The target was a bacterial [ribosomal protein bS18]-alanine N-acetyltransferase.

Target sequence: MIIYREMVAFDLGAVQAMERAVYPDDAWSLAQFKEELAGVPRSRFYIVACEGQAIVGYAGIAITQDVADIHTLTVTPKYRRRGIGKELLRQIEGWAIEKGALSLMLEMRVENSEAEPLYEAAGYEAISERKHYYGTGVHAIIMKKMVHYEK

Starting nanobody: QVQLQESGGGLVQPGGSLRLSCAASGFIFSSIIMGWFRQAPGKEREFVAASTLSGGVTNYADSVKGRFTISTDNAKNTVYLQMNSLNSGDTAVYYCAAGASFWRNWTNPESYLYWGQGTQVTVSS

Modelled complex:
């Protein structure tokens, strides 16, 4: 049974350890996670997915005015393909919509394209790709989903 | 449209100081990181320093630690680079860059989507 709850500072040791395991070359630091939590609850929402005491996934989103940005969504490899990523996404989207977001956005590097099917299935569309100027390609895929309130 | 505008470059004697600034306009992300990179003629662009706009997280290249200080004015979307104890190895075009603070690996130029046109810093020989 997977439990979803708000991320708290006590979680950050375990979250950062998972971050290093999933992103061995470019993991967020503990300081970066602390910076992300500093905006909770006003402008940010961070959650963990747990099996028992073990954190198996996490996600976070921020809002500025009427645009929400998904900052991270990570599931440990052993727990993928069990709907955890979909549920994490649903909950952070729900928070942003409740906060008045008119659009939901994210950016991925090209190498991180394994996440793209999750977002496409959730109704996100790629809206641009950017190339870096100085001979090194920075290929970011920006995806966007519009929020429709008229019901 | 995001635009980055650097200023503060110039000619300085060895041991001297300069302060660079970079003002951002337009909105790109809910959470922004600003970075400084530099490029000497015939060299690859190299990381110098980066900071979140809040100033809560900073990173420096080893070659500038203790000599350069990055700071921010979040209300003005502006990042500063105070450069002290300059030497000839610091001569380069300095570029301001901006990206999302939630991207990983802030020392990699590929983590930055927007770049200024650069400002020349020359340390006289």
């Amino acid at each position: 049974m997977i439990i979803y709850r708000e991320m708290v500072a006590f979680d950050l040791g375990a979250v950062q350890a998972m971050e290093r395991a999933v992103y061995p070359d470019d993991a967020w630091s503990l300081a970066q996670f602390k910076e992300e939590l500093a905006g909770v609850p006003r402008s940010r929402f961070y959650i963990v997915a747990c099996e028992g005491q073990a954190i198996v996934g996490y996600a976070g989103i921020a809002i500025t005015q009427d645009v929400a940005d998904i900052h991270t969504l990570t599931v440990t490899p052993k727990y993928r393909r069990r709907g955890i990523g979909k549920e994490l996404l649903r909950q952070i989207e729900g928070w942003a919509i409740e906060k008045g977001a008119l659009s939901l956005m994210l950016e991925m590097r090209v190498e991180n394209s394994e996440a793209e099917p999750l977002y496409e299935a959730a109704g996100y569309e790629a809206i641009s790709e950017r190339k870096h100027y100085y001979g090194t390609g920075v290929h970011a895929i920006i995806m966007k989903k519009m929020v429709h309130y008229e019901k | 449209q995001v635009q980055l505008q650097e200023s503060g470059g110039g000619l300085v004697q060895p041991g001297g100081s300069l302060r660079l600034s970079c003002a951002a306009s337009g909105f790109i992300f809910s959470s922004i990181i600003m970075g400084w990179f530099r490029q000497a003629p015939g060299k690859e662009r190299e990381f110098v320093a980066a900071s979140t706009l809040s100033g809560g997280v900073t990173n420096y290249a080893d070659s500038v630690k203790g000599r350069f200080t990055i700071s921010t004015d979040n209300a003005k979307n502006t990042v500063y680079l105070q450069m002290n104890s300059l030497n000839s190895g610091d001569t380069a075009v300095y570029y301001c860059a901006a990206g999302a603070s939630f991207w990983r690996n802030w020392t990699n130029p590929e983590s930055y989507l927007y770049w200024g046109q650069g400002t020349q810093v020359t340390v006289s020989s």

Every structure and change in binding described here was predicted by a computer model, and none was measured.

The first mutant combined T52H, W103T, R104Y and P109R, which made the predicted interaction weaker than that of the starting nanobody. In the binder's CDR3 loop, R104 had formed a salt bridge with target E19, hydrogen-bonded to target T72 and lain against target Y23, D26 and W28. Its neighbour W103 had hydrogen-bonded to target E107. The mutant could not be placed reliably, but a tyrosine cannot supply arginine's positive charge, which may have contributed.

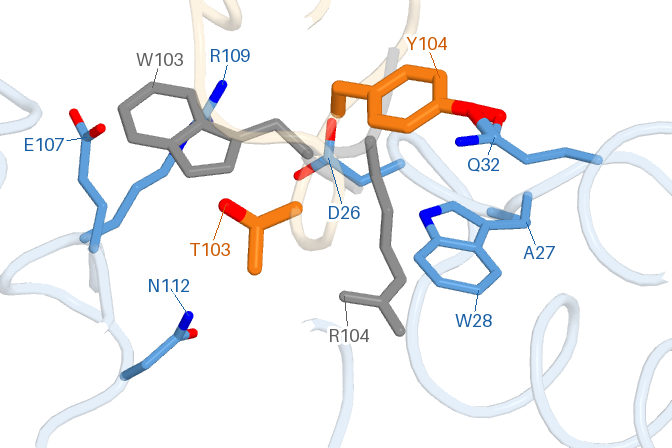
R104Y and W103T near target D26, W28 and E107, with old side chains in gray, new ones in orange and target residues in blue. Here and below, any dashes link polar atoms that lie close in one sampled model; a bond that most other predictions lack is treated as absent in the text.

The S31T, S54D, F102V and Y114K edits sharply reduced predicted affinity and left no dependable pose. Binder F102 had rested against target W28, D69 and H71, which a small valine would struggle to span. Binder S54 had hydrogen-bonded to target E35, so an aspartate there probably brought like charges together.

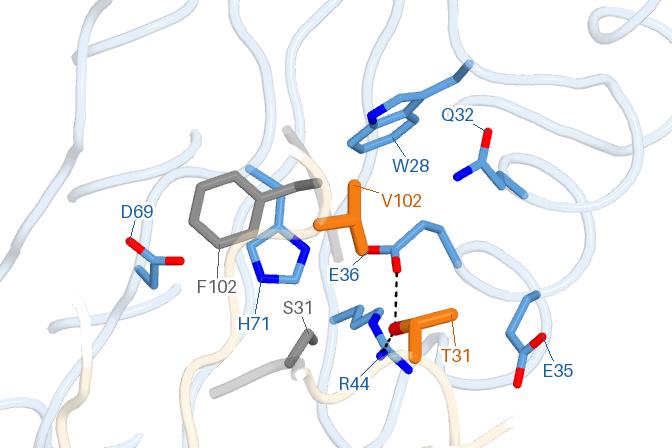
F102V and S31T with target W28, R44, D69 and H71.

When E110V and S111K were introduced into the working design, still the starting sequence, modelled binding declined. Binder E110 had no consistent partner, and S111 only grazed target R109. A lysine beside that arginine might have been repelled, though the mutant's placement was too uncertain to tell.

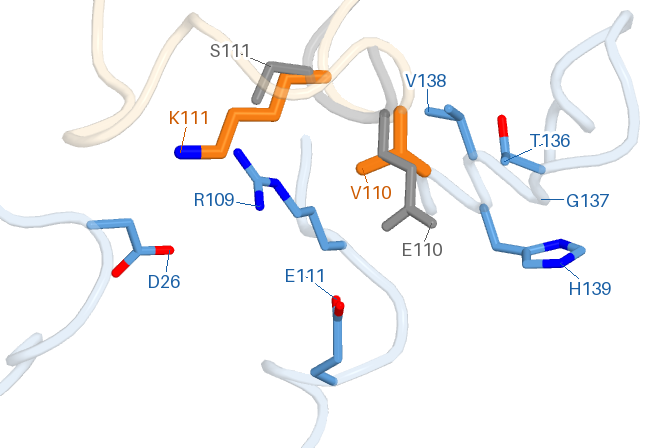
E110V and S111K laid onto the earlier design's pose, near target R109, E111 and V138.

Relative to the working design, E110W alone weakened the predicted interaction. The glutamate had made no lasting contact and the mutant had no trustworthy pose, so the contacts did not explain the loss.

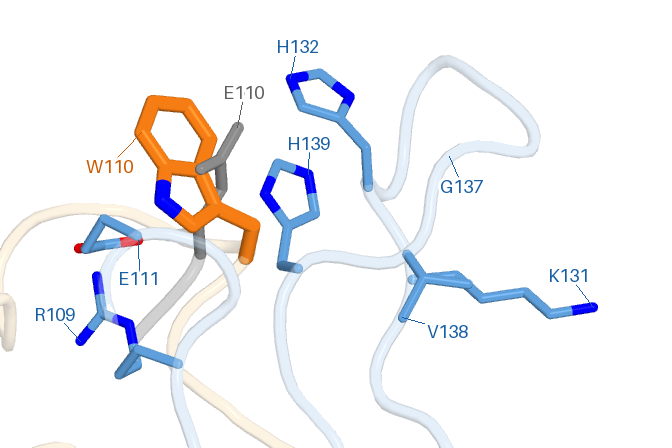
E110W with target R109, K131, H132 and V138.

The S101G and N105L pair lowered computed affinity, leaving the binding geometry unresolved. Binder S101 had brushed target Q32 and E36, while binder N105 had sat against target D26. Leucine is a poor companion for a carboxylate, and glycine can loosen a loop, so either could have been responsible.

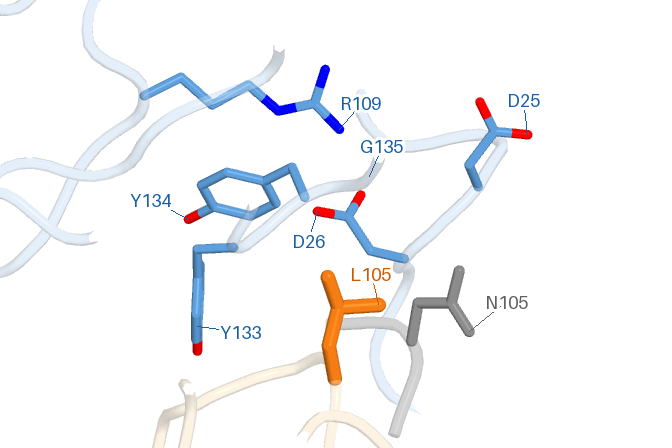
N105L beside target D25, D26 and R109.

With S111T in the working design, predicted binding held steady. The serine's faint contact with target R109 disappeared, while elsewhere binder T52 gained packing and a hydrogen bond with target E35. The extra methyl group apparently had little to touch, and the edit was not kept.

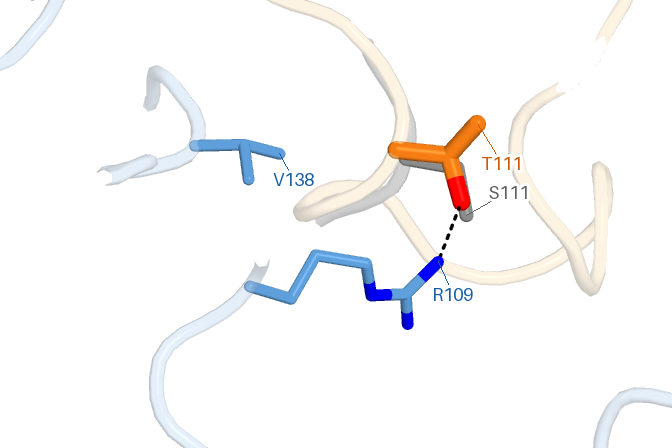
S111T near target R109 and V138.

Together, F102L and Y114G made the modelled interaction neither stronger nor weaker. Binder L102 retained the backbone hydrogen bond to target W28 and still touched H71, but traded packing against target W28 and D69 for E107. Binder position 114 had no steady contact in either form. Elsewhere, binder F29 settled against target D69, L106 and I142, perhaps offsetting lost hydrogen bonds to target R44 and R109. Neither edit was carried forward.

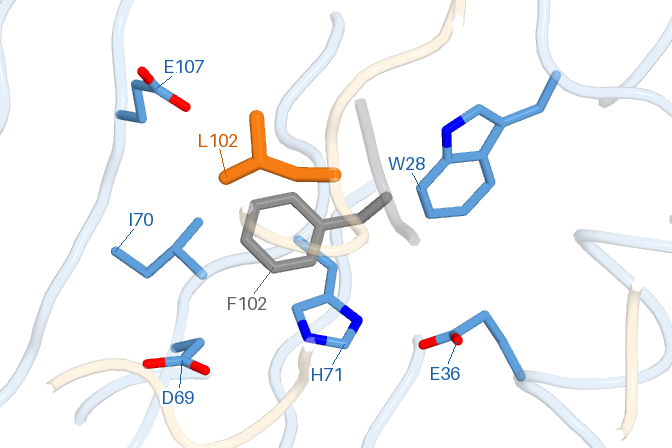
F102L among target W28, D69, H71 and E107.

The combination of F29R, S30L, R104G and E110L greatly reduced expected affinity, and no convincing complex emerged. Glycine removed the entire R104 side chain that had reached target E19, Y23, D26 and W28, while leucine removed the hydroxyl that binder S30 had offered target D69. This was the second decline involving R104, suggesting that it mattered, although other edits accompanied it both times.

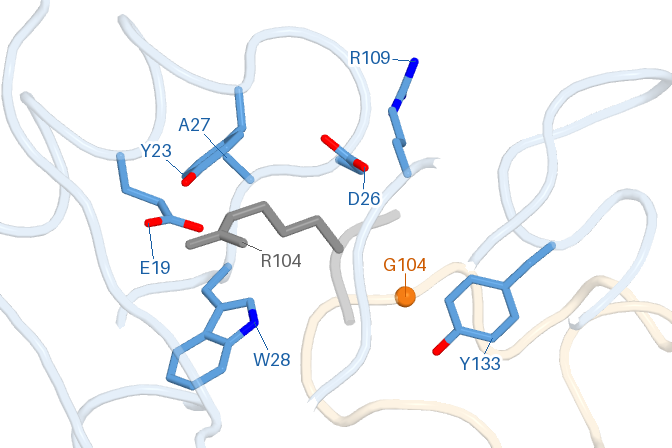
R104G with target E19, Y23, D26 and W28.

When S30D and S101T were introduced, predicted binding fell. Binder S30 had touched target T64 and hydrogen-bonded to target D69, whereas S101 had made only glancing contacts. Repulsion between the new aspartate and target D69 was a plausible cause, but there was no reliable pose to check.

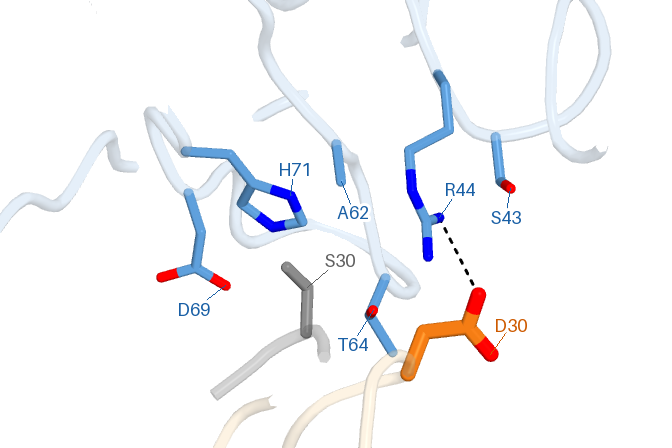
S30D near target R44, T64, D69 and H71.

Compared with the working design, F102W plus E110W made the predicted interaction stronger. Binder W102 preserved the phenylalanine's contacts with target W28, D69 and H71 using a broader ring system. Binder W110 lay against target H132 and Y133, where the glutamate had found no partner. Hydrogen bonds from binder S30 to target D69 and from binder S31 to target R44 were lost. Added aromatic packing may have outweighed those losses, but E110W alone had fared worse, so any benefit from it seemed to depend on W102. This mutant became the working design.

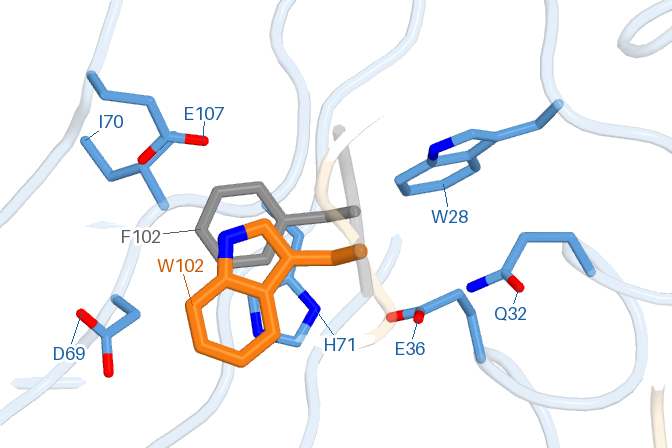
F102W among target W28, D69, H71 and E107.

The S31D and L113W edits cut computed affinity steeply. Binder S31 had lightly touched target E35 and R44, and binder L113 had leaned on target R130. The mutant had no clear pose, so repulsion from target E35 and crowding by the tryptophan both remained possible, and the pair was dropped.

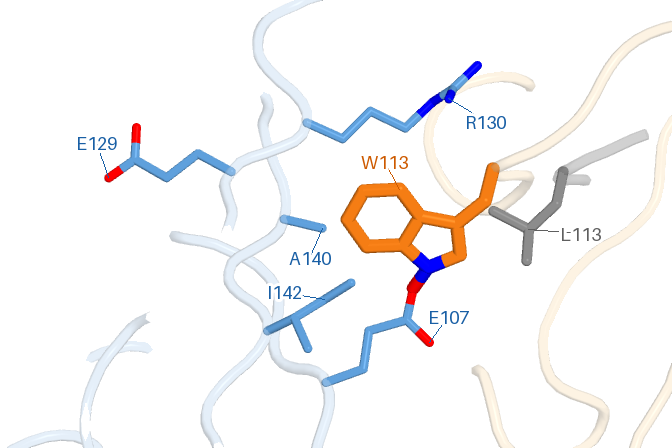
L113W near target E107, R130 and I142.

When I28T, W103A, S111T and L113W went in together, modelled binding improved. Binder A103 gave up the tryptophan's hydrogen bonds and packing with target E107 and Y133, but other residues engaged both. Binder W102 gained a hydrogen bond to target E107, and binder T111 added packing against target Y133 while keeping the serine's bond to its backbone. Binder W113 stayed against target R130, T28 only skimmed target T64 as before, and binder W106 lost its contact with target Q32.

All four edits were kept, though none could be credited alone. The tolerance of W113 here hinted that S31D had been the previous mutant's problem, unless shrinking W103 had made room for the new ring.

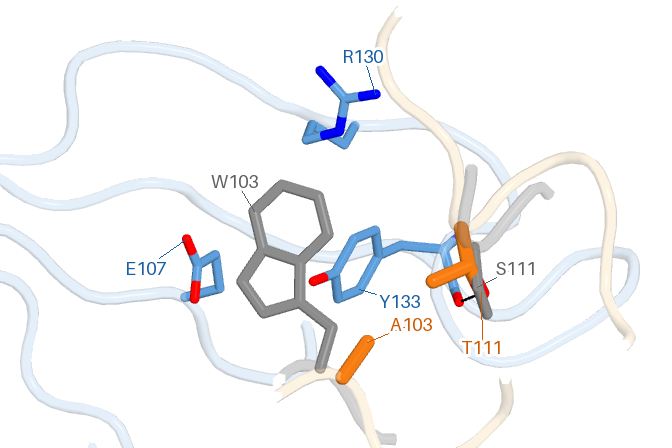
W103A and S111T with target E107, R130 and Y133.

Relative to this new working design, A100K strengthened the predicted interaction. The alanine had scarcely reached target Y133, whereas the lysine lay along target E107 and formed a salt bridge with it. Binder S30 also gained a hydrogen bond to target H71, and binder W113 spread onto target Y133 and I142. This gain belonged to a single edit, most likely because a long, positive side chain complemented the glutamate. It was carried forward.

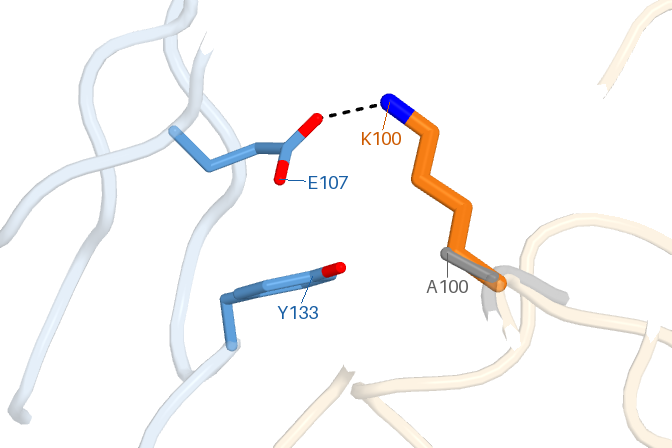
A100K beside target E107 and Y133.

The F29I and V57I edits were neutral for predicted affinity. Binder I57 added target Q32 to the valine's contacts with A31 and E35, while binder position 29 remained at the fringe. Binder S30 lost its bond to target H71 and binder T52 its packing on target E35, so gains and losses may have cancelled. The working design stayed unchanged.

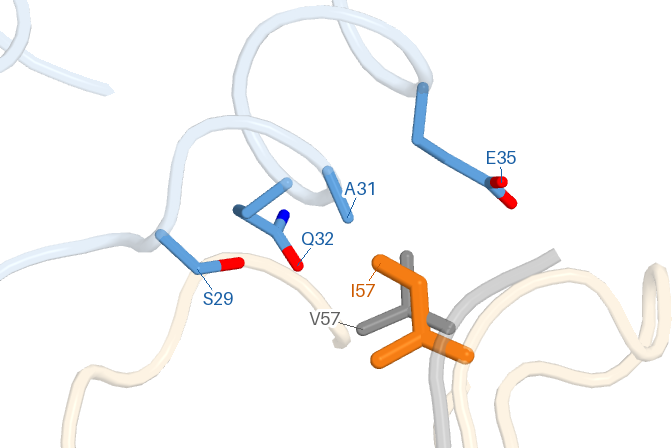
V57I with target A31, Q32 and E35.

When K100R, W102G, W110G and W113N were introduced, computed binding dropped heavily. Binder R100 still formed a salt bridge, now with target D69. However, G102 kept only its backbone bond to target W28, and binder positions 110 and 113 lost their packing against target R130, H132, Y133 and I142. Removing so much aromatic surface was the likeliest cause, although the arginine's effect could not be separated out.

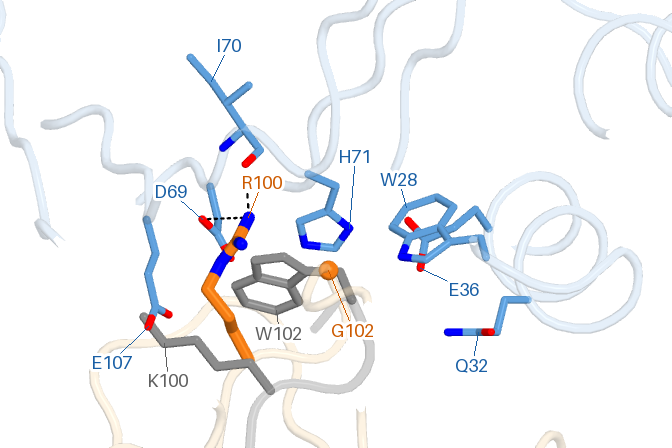
W102G and K100R among target W28, D69, H71 and E107.

Against the working design, S30W with G56N made the predicted interaction stronger. Binder W30 surrendered the serine's hydrogen bonds to target D69 and H71 and only brushed target T64 and D69. In CDR2, N56 hydrogen-bonded to target E35, which the glycine had hardly touched. An amide donating to a carboxylate offered the more visible explanation, but neither edit was tested alone. Both were kept.

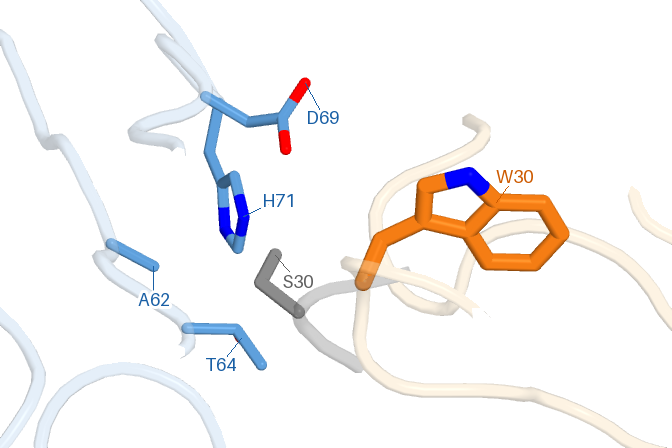
S30W near target T64, D69 and H71.

That mutant was the best design overall, with far better predicted binding than the start. It carried I28T, S30W, G56N, A100K, F102W, W103A, E110W, S111T and L113W, and its interface was modelled with confidence.

Final sequence: QVQLQESGGGLVQPGGSLRLSCAASGFTFWSIIMGWFRQAPGKEREFVAASTLSGNVTNYADSVKGRFTISTDNAKNTVYLQMNSLNSGDTAVYYCAAGKSWARNWTNPWTYWYWGQGTQVTVSS

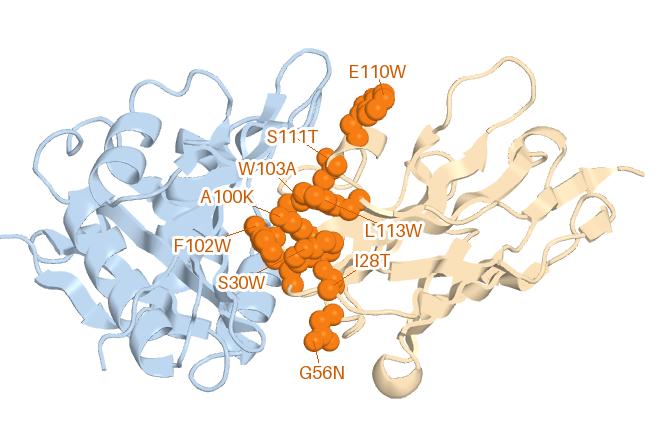
The whole final complex, with the target in pale blue, the binder in pale orange and side chains that differ from the start as orange spheres.

For this target, the predictions favored a CDR3 that combined well-placed positive charges with broad aromatic side chains. Binder K100 paired with target E107, and binder R104 with target E19. Tryptophan at binder position 102 covered target W28, D69 and H71, while tryptophans at 110 and 113, with threonine at 111, engaged target R130, H132 and Y133. Binder position 103 could be small in that setting. Outside CDR3, the favored design surrounded target E35 with the neutral hydrogen-bond donors S54 and N56 and packing from T52 and V57. Binder F27 and F29 rested against target Q65, and binder S31 hydrogen-bonded to target R44.

The predictions disfavored mutants that replaced binder R104, stripped away the tryptophans at 102, 110 and 113, or put aspartate at binder positions 30, 31 or 54, near the target's acidic D69 and E35. Those warnings all came from combined edits, and context mattered: E110W lowered predicted binding alone, yet was part of an improvement alongside F102W.